TV0719 is an uncharacterized protein from Thermoplasma volcanium. The site considered here consisted mostly of loops rich in glycine and proline, with several hydrophobic and charged side chains among them.

The target sequence was: MVSFSYKGNLIEIIEGDITDVNCEAIVNAANPSLMGGGGVDGAIHLKGGKTIDLECAELRRTKWPKGLPPGEADITSGGKLKAKYVIHTVGPIYRGQEEDAETLYSSYYRSLEIAKIHGIKCIAFPAISTGIYGYPFEEASVIALKAVTDFLSNKEGYIIKFVLYGQARYQTFVSLASDFLMAYNP

The starting design, a helical minibinder of 92 residues, was: MLERLFERILRENEDNLSKLYINFLDFGSYVVYEEFGDADFDVRFSDVDEFDSFSEARRYFEEFKRAVEEEYGDSPSPDLRAYLDAVLELLD

Predicted structure:
């Protein structure tokens, strides 16, 4: 685990399984149906249990009858997960377009806005869109860091965790975060 | 192009039908939402983590393909068409 201070906030980088992380909220890399998928999404629905499934269905019945749009986010309880909440967001399928970066940025930023509305100060993120959605990991990581630091720029008391699956991704993200955050603390 | 992403996914998951199937359902939700502004097309997929057999999975994908063709005709976007082509390859 590696930690960085940023404007009275803490940014932590962790190698591990996001479903095991100690944080108020974890972010799910969802699809527009909200009804489960591969990767992190599958693990969250499996380990969180029926409560998450039912609450996602309720979001689909009430707030998002046609699905959660790419770049948007909304919240459920954590069910059987260690985290008290799950914030579901849909990142882009990578096509190499400028819009992809905008959508990915929005997934991170909207998730943080949802956390703020609910008074949540500890939020853990997976590497959104970098699995089967194909977003190049280094590019996605820079976008994630920018969205988080933009959000934190006038706030304090937040703990933001980046949870990377596997040592290679973890080491790469640590390096990128170190370079990125040195630009703010020369 | 999505066609190359789908080709890679087929190749990397050829020995794990449940994972391959779940990945295609995930993509399906996104592509249908993008095309039609509605992810509700085949919500039933969301309740299935795994099929008991290859023929059961094939039958479900055949039903999904048929429903897409009935609802949306012959004018799918390039991305929806790439998805349908990948599903057809899975069924072969």
């Amino acid at each position: 685990m590696v930690s960085f201070s940023y404007k009275g906030n803490l940014i932590e980088i962790i190698e591990g399984d996001i479903t095991d992380v100690n944080c108020e909220a974890i972010v799910n890399a969802a699809n527009p149906s909200l009804m489960g998928g591969g990767g992190v999404d599958g693990a969250i629905h499996l380990k969180g249990g029926k409560t998450i499934d039912l609450e996602c269905a309720e979001l689909r019945r009430t707030k998002w009858p046609k699905g959660l749009p790419p770049g948007e986010a909304d919240i459920t309880s954590g069910g059987k997960l260690k985290a008290k909440y799950v914030i579901h967001t849909v990142g882009p399928i990578y096509r190499g377009q400028e819009e992809d970066a905008e959508t990915l940025y929005s997934s991170y930023y909207r998730s943080l806005e949802i956390a703020k509305i609910h008074g949540i100060k500890c939020i853990a993120f997976p590497a959104i869109s970098t699995g089967i959605y194909g977003y190049p990991f280094e590019e996605a990581s820079v976008i994630a860091l920018k969205a988080v630091t933009d959000f934190l720029s006038n706030k304090e008391g937040y703990i933001i965790k980046f949870v990377l699956y596997g040592q290679a991704r973890y080491q790469t993200f640590v390096s990128l975060a170190s370079d990125f955050l040195m630009a703010y603390n020369p | 192009m999505l066609e190359r992403l789908f080709e890679r996914i087929l190749r990397e998951n050829e020995d794990n039908l449940s994972k391959l199937y779940i990945n295609f359902l995930d993509f399906g939700s996104y592509v249908v939402y993008e095309e039609f502004g509605d992810a509700d097309f085949d919500v039933r997929f969301s309740d299935v983590d795994e099929f008991d057999s290859f023929s059961e999975a094939r039958r479900y994908f055949e039903e999904f393909k048929r429903a897409v063709e009935e609802e949306y005709g012959d004018s799918p976007s390039p991305d929806l068409r790439a998805y349908l082509d990948a599903v057809l390859e899975l069924l072969d």

All structures and changes in binding described here were computed predictions, and none was measured. Each candidate was made from the best design so far, called the template, and compared with it.

In the starting model, the binder's second helix lay across the site. Its Asp26 hydrogen-bonded to target Tyr133, while its Phe27, Tyr30 and Tyr33 covered a surface that included target Pro32, Pro70 and Ile93. Binder Glu34 and Asp79 formed salt bridges with target Arg95, and binder Asp40 formed one with target Arg60.

The first candidate, Y33Q+D40T, was expected to be a weaker binder than the starting design. Binder Tyr33 had rested against target Pro32, Lys66, Gly67, Pro69 and Pro70, and Asp40, in the third helix, had paired with target Arg60. After the substitutions, the binder could not be placed reliably on the target. Losing either the aromatic ring or the charge could have been responsible.

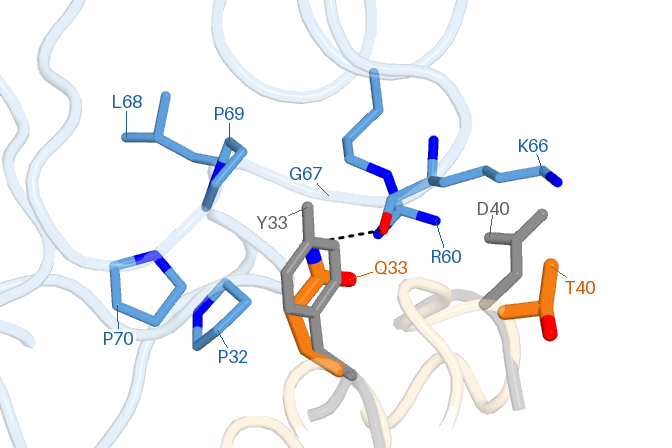
Y33Q+D40T beside target Pro32, Arg60 and Lys66 to Pro70, with old side chains in gray, new ones in orange and target residues in blue. Here and below, any dashes link polar atoms that lie close in one sampled model; the text follows the consensus of the predictions, so the two can differ.

F27L+A39P+S46D was expected to bind more strongly and became the template. In the second helix, Leu27 kept the phenylalanine's contact with target Ile93 and touched Tyr133 in place of Ile132. In the following loop, Ala39 had touched target Pro32 and made a backbone hydrogen bond with Lys66, whereas Pro39 lay against Arg60, Lys66 and Gly67. Binder loop position 46 lost its contact with target Met35. Proline may have stiffened its loop in a useful shape, but the gain could not be assigned to one substitution.

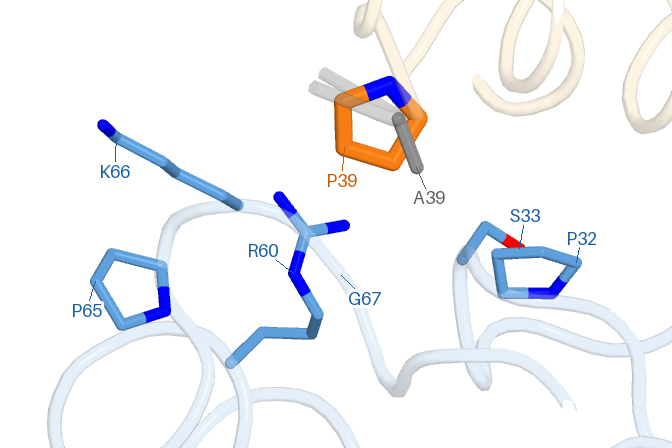
A39P with target Pro32, Ser33, Arg60 and Pro65 to Gly67.

A far weaker binder was expected from D26N+Y33L+D79E, which gave no dependable model of the complex. In the template, Asp26 had hydrogen-bonded to target Asn31, Tyr133 and the backbone of Gly38, and Tyr33 had covered target Pro32 and Pro70. Asparagine replaces an accepting oxygen with a donor group, and leucine lacks a flat face to lay against proline, so either could have disturbed the fit. Glu79 retained the charge that had paired with target Arg95.

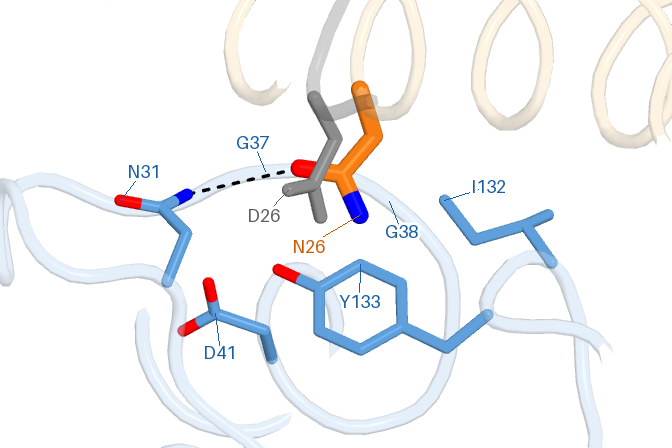
D26N among target Asn31, Gly37, Gly38, Asp41, Ile132 and Tyr133.

N23E+Y33F+R44D was expected to bind about as well as the template and was not carried forward. Phe33 covered target Pro32 and Pro70 just as tyrosine had, suggesting that the ring mattered more than the hydroxyl. In the second helix, Glu23 kept the contact with target Ile132 and also reached Gly38 and the backbone of Gly39, but neighboring binder Asp26 lost hydrogen bonds, which may have offset this. Position 44, in the third helix, had no lasting contact in either form.

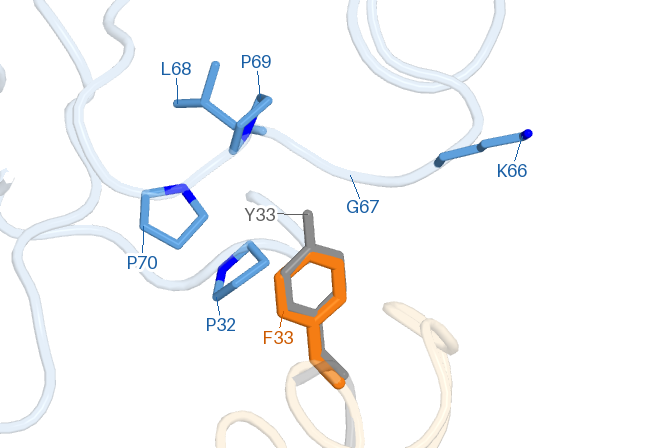
Y33F beside target Pro32 and Lys66 to Pro70.

With N23M+Y33E, predicted binding was far weaker, and the binder's placement became uncertain. Glutamate put a charge where the aromatic ring had met target Pro32 and Pro70, plausibly a poor match for that nonpolar surface. A contribution from Met23, which replaced the asparagine next to target Ile132, could not be excluded.

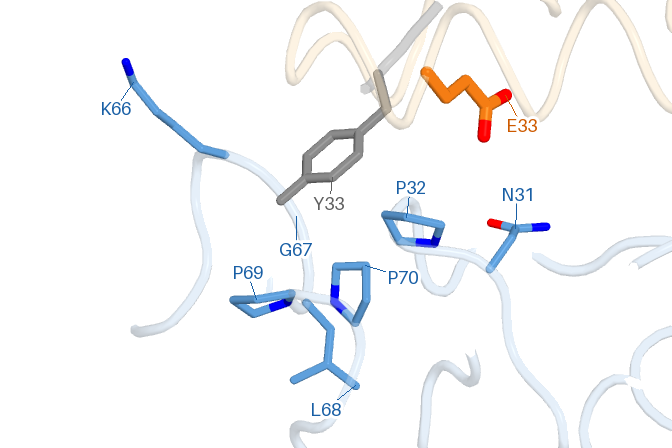
Y33E with target Asn31, Pro32 and Lys66 to Pro70.

The candidate L5Q+D42F was expected to be a stronger binder and was adopted as the template. In the first helix, Leu5 had touched target Tyr133 and Gly134. Gln5 kept those contacts, extended to Ile93 and Ile132, and hydrogen-bonded to the backbone of Tyr94 and Tyr133. An amide can satisfy exposed backbone groups in a way that leucine cannot. In the third helix, Asp42 had only grazed target Ser33 and Gly36, and Phe42 made no consistent contact in this model. The contacts thus pointed toward Gln5, although neither substitution was tested alone.

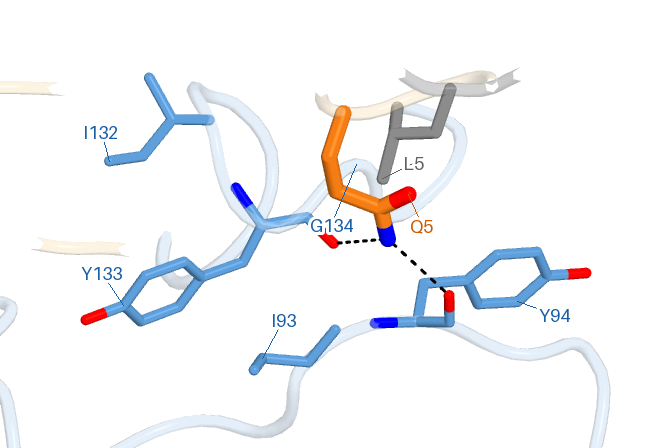
L5Q with target Ile93, Tyr94 and Ile132 to Gly134.

K65R+D79E was expected to be a far stronger binder, and both substitutions were kept. In the fifth helix, Glu79 preserved the salt bridge with target Arg95 and also lay against that side chain, perhaps owing to its extra methylene group. Position 65, in the fourth helix, engaged the target neither before nor after, while binder Arg4 gained packing against target Gly134. These modest differences did not fully explain the size of the gain.

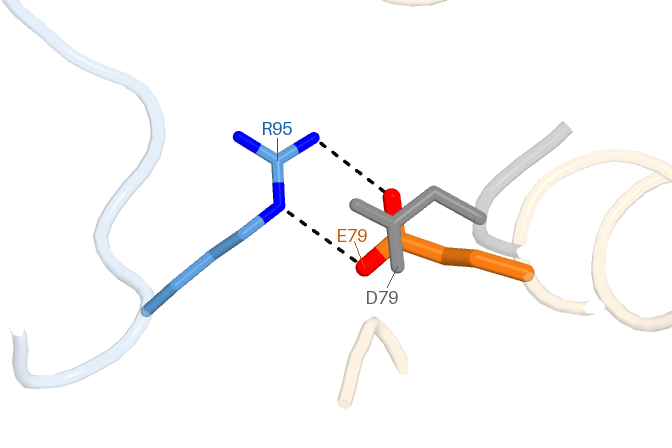
D79E beside target Arg95.

D26Y+Y30V gave a weaker expected binder than this new template. Tyr26 retained only a contact with target Gly37, giving up the aspartate's hydrogen bonds. Tyr30 had spanned target Pro32, Pro70, Val90, Ile93 and Tyr133 and bonded to the backbone of Gly91, whereas the short Val30 reached only Ile93 and Tyr133. Both substitutions thinned the center of the interface, and either could have accounted for the decline.

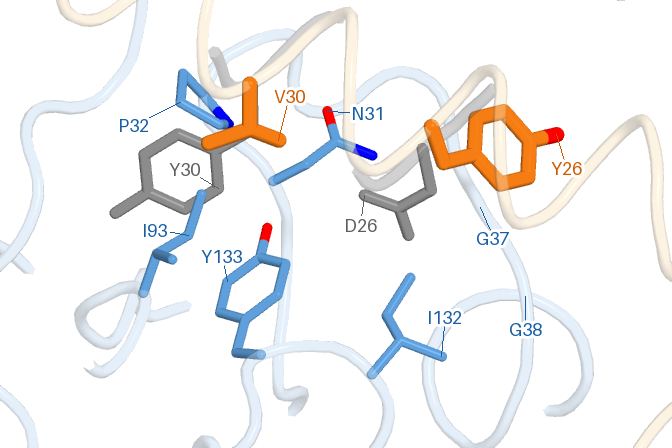
D26Y+Y30V among target Asn31, Pro32, Gly37, Gly38, Ile93, Ile132 and Tyr133.

Expected binding was essentially unchanged by E14R+D26E+V31L, so the template stood. Glu26 reproduced the aspartate's hydrogen bonds to target Asn31, Tyr133 and the Gly38 backbone, suggesting that a carboxylate of either length suited this spot despite nearby target Asp41. In the second helix, Leu31 settled against target Ile93, which valine had only brushed, with no evident benefit. Binder loop position 14 remained without a stable target contact.

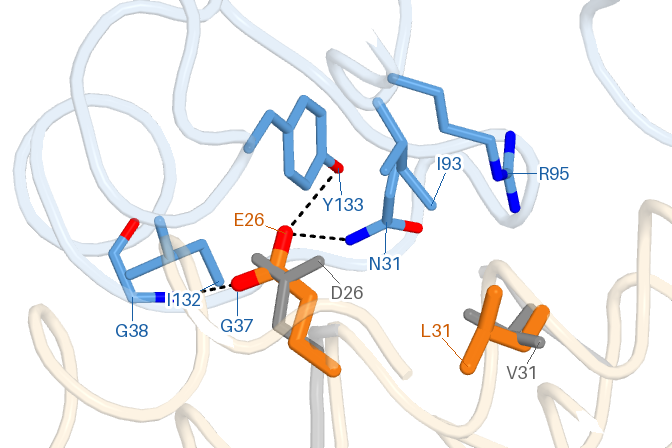
D26E+V31L with target Asn31, Gly38, Ile93, Arg95 and Tyr133.

D26S+P39W was expected to be a far weaker binder. Ser26 still bonded to target Asn31 but no longer to Tyr133 or Gly38. Trp39 gave up the proline's contact with target Arg60, spread over Asn31, Pro32, Ser33, Lys66 and Gly67, and bonded to the Lys66 backbone. The broader contact may have failed to compensate for the reduced network at position 26, or the bulky ring may itself have strained the loop.

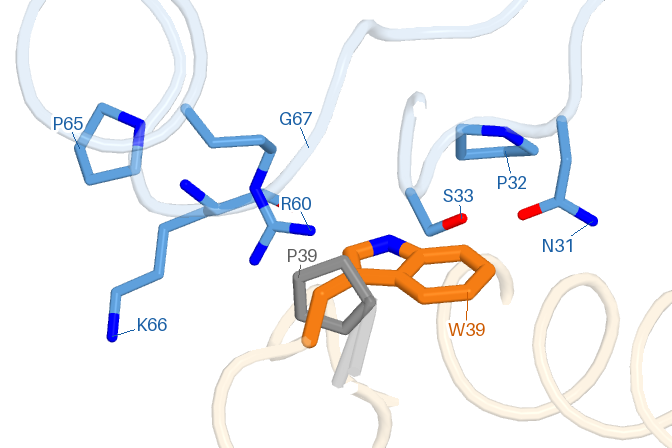
P39W beside target Asn31 to Ser33, Arg60 and Pro65 to Gly67.

For Y33Q+D40E+F42T, the expectation was also a far weaker binder. Gln33 only skimmed the target where tyrosine had covered Pro32 and Pro70. Glu40 lost the salt bridge with target Arg60 despite keeping its charge. Phe42, which in the current template lay on target Met35, Gly36 and Gly37, gave way to a threonine that hydrogen-bonded to Arg60 instead. The three effects could not be separated, but every candidate lacking an aromatic ring at position 33 had fared poorly.

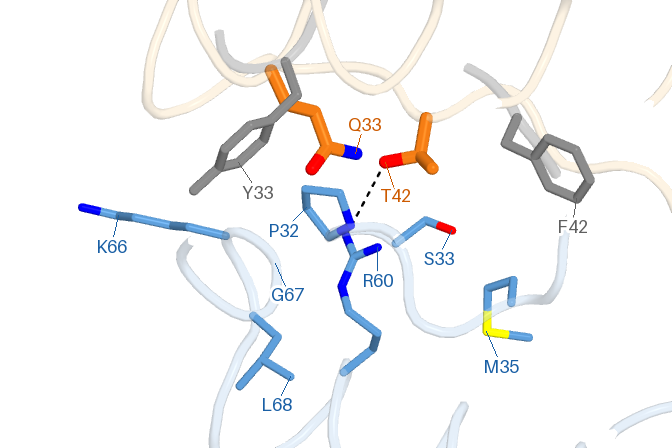
Y33Q+F42T with target Pro32, Ser33, Met35, Arg60 and Lys66 to Leu68.

N23D+V31F+E79D was expected to bind more weakly than the template. Asp23 touched target Ile132 as asparagine had, and Phe31 made firmer contact with target Ile93 than valine. Asp79 kept the salt bridge with target Arg95 but lost the packing against it, consistent with a preference for glutamate there. Binder Gln5 also lost its bond to the backbone of target Tyr94, so several causes were possible.

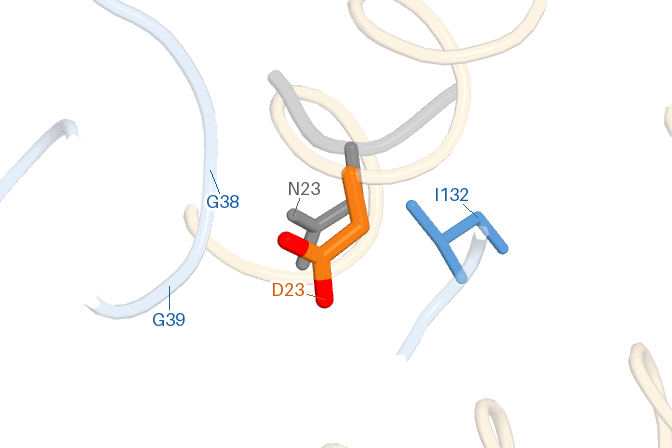
N23D beside target Gly38, Gly39 and Ile132.

A weaker binder was likewise expected from N23D+V31M+R44D. Asp23 again touched target Ile132, Met31 remained at the margin of target Ile93 and Arg95, and position 44 still had no regular partner, so these contacts did not explain the result. The recurrence of N23D suggested a cost for a short, charged side chain beside a hydrophobic one. It was never isolated, however, and the longer glutamate had been tolerated in another combination.

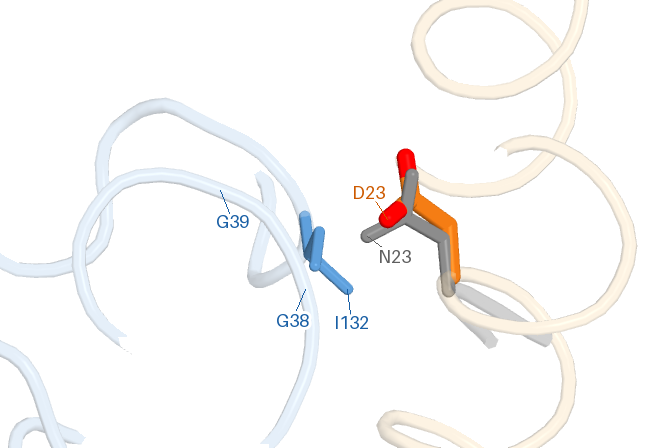
N23D in this candidate, with target Gly38, Gly39 and Ile132.

P39A+F42Q+D46S was expected to be neither a stronger nor a weaker binder and was not retained. Ala39 exchanged the proline's contacts for packing on target Pro32 and a backbone hydrogen bond to Arg60. Gln42 replaced the phenylalanine's packing with a contact to target Ser33 and a bond to the Gly36 backbone. Ser46 lost only a marginal contact with target Met35. This edge of the interface appeared to accept alternative arrangements.

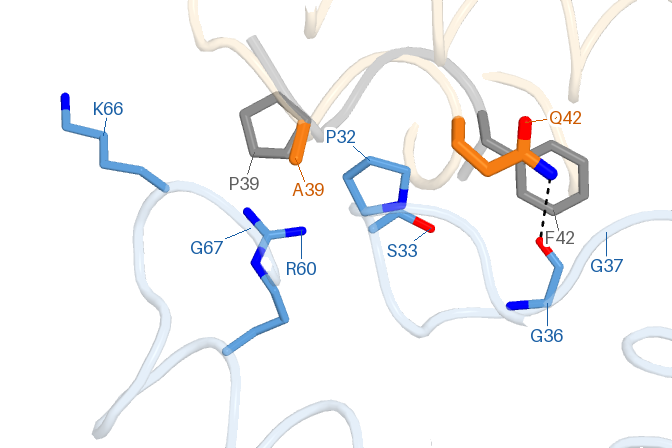
P39A+F42Q among target Pro32, Ser33, Gly36, Gly37, Arg60, Lys66 and Gly67.

The best design overall carried L5Q+F27L+A39P+D42F+S46D+K65R+D79E. It was expected to be a far stronger binder than the starting design, and its interface was modelled with confidence.

Its sequence was: MLERQFERILRENEDNLSKLYINFLDLGSYVVYEEFGDPDFFVRFDDVDEFDSFSEARRYFEEFRRAVEEEYGDSPSPELRAYLDAVLELLD

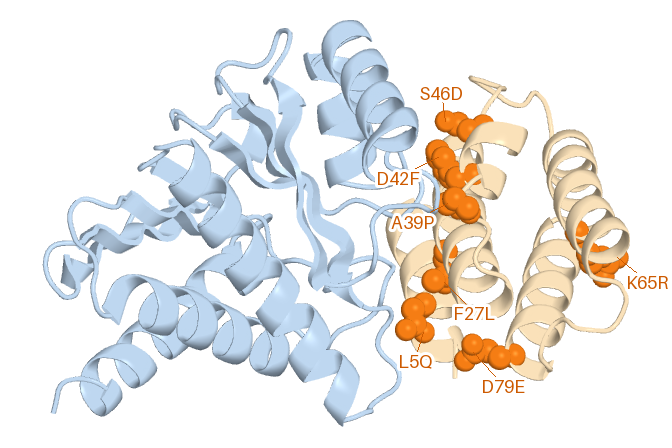
The final complex, with the target in pale blue, the binder in pale orange and the side chains that differ from the start as orange spheres.

Taken together, the predictions favored an interface carried by the binder's second helix. This meant a carboxylate at position 26 for target Asn31, Gly38 and Tyr133, a tyrosine at 30 reaching across the hydrophobic surface to the Gly91 backbone, and an aromatic ring at 33 over Pro32 and Pro70. Around that center, the favored binder had leucine at 27 against target Ile93, glutamine at 5 bonding to the target backbone, Asp40 paired with target Arg60, and glutamates at 34 and 79 paired with target Arg95. Binder position 39 accepted proline or alanine, and position 42 phenylalanine or glutamine. Although substitutions were always assessed in combination, the predictions argued against a nonaromatic residue at 33, an uncharged one at 26 and valine at 30, and more tentatively against aspartate at 23, tryptophan at 39 and replacement of Asp40.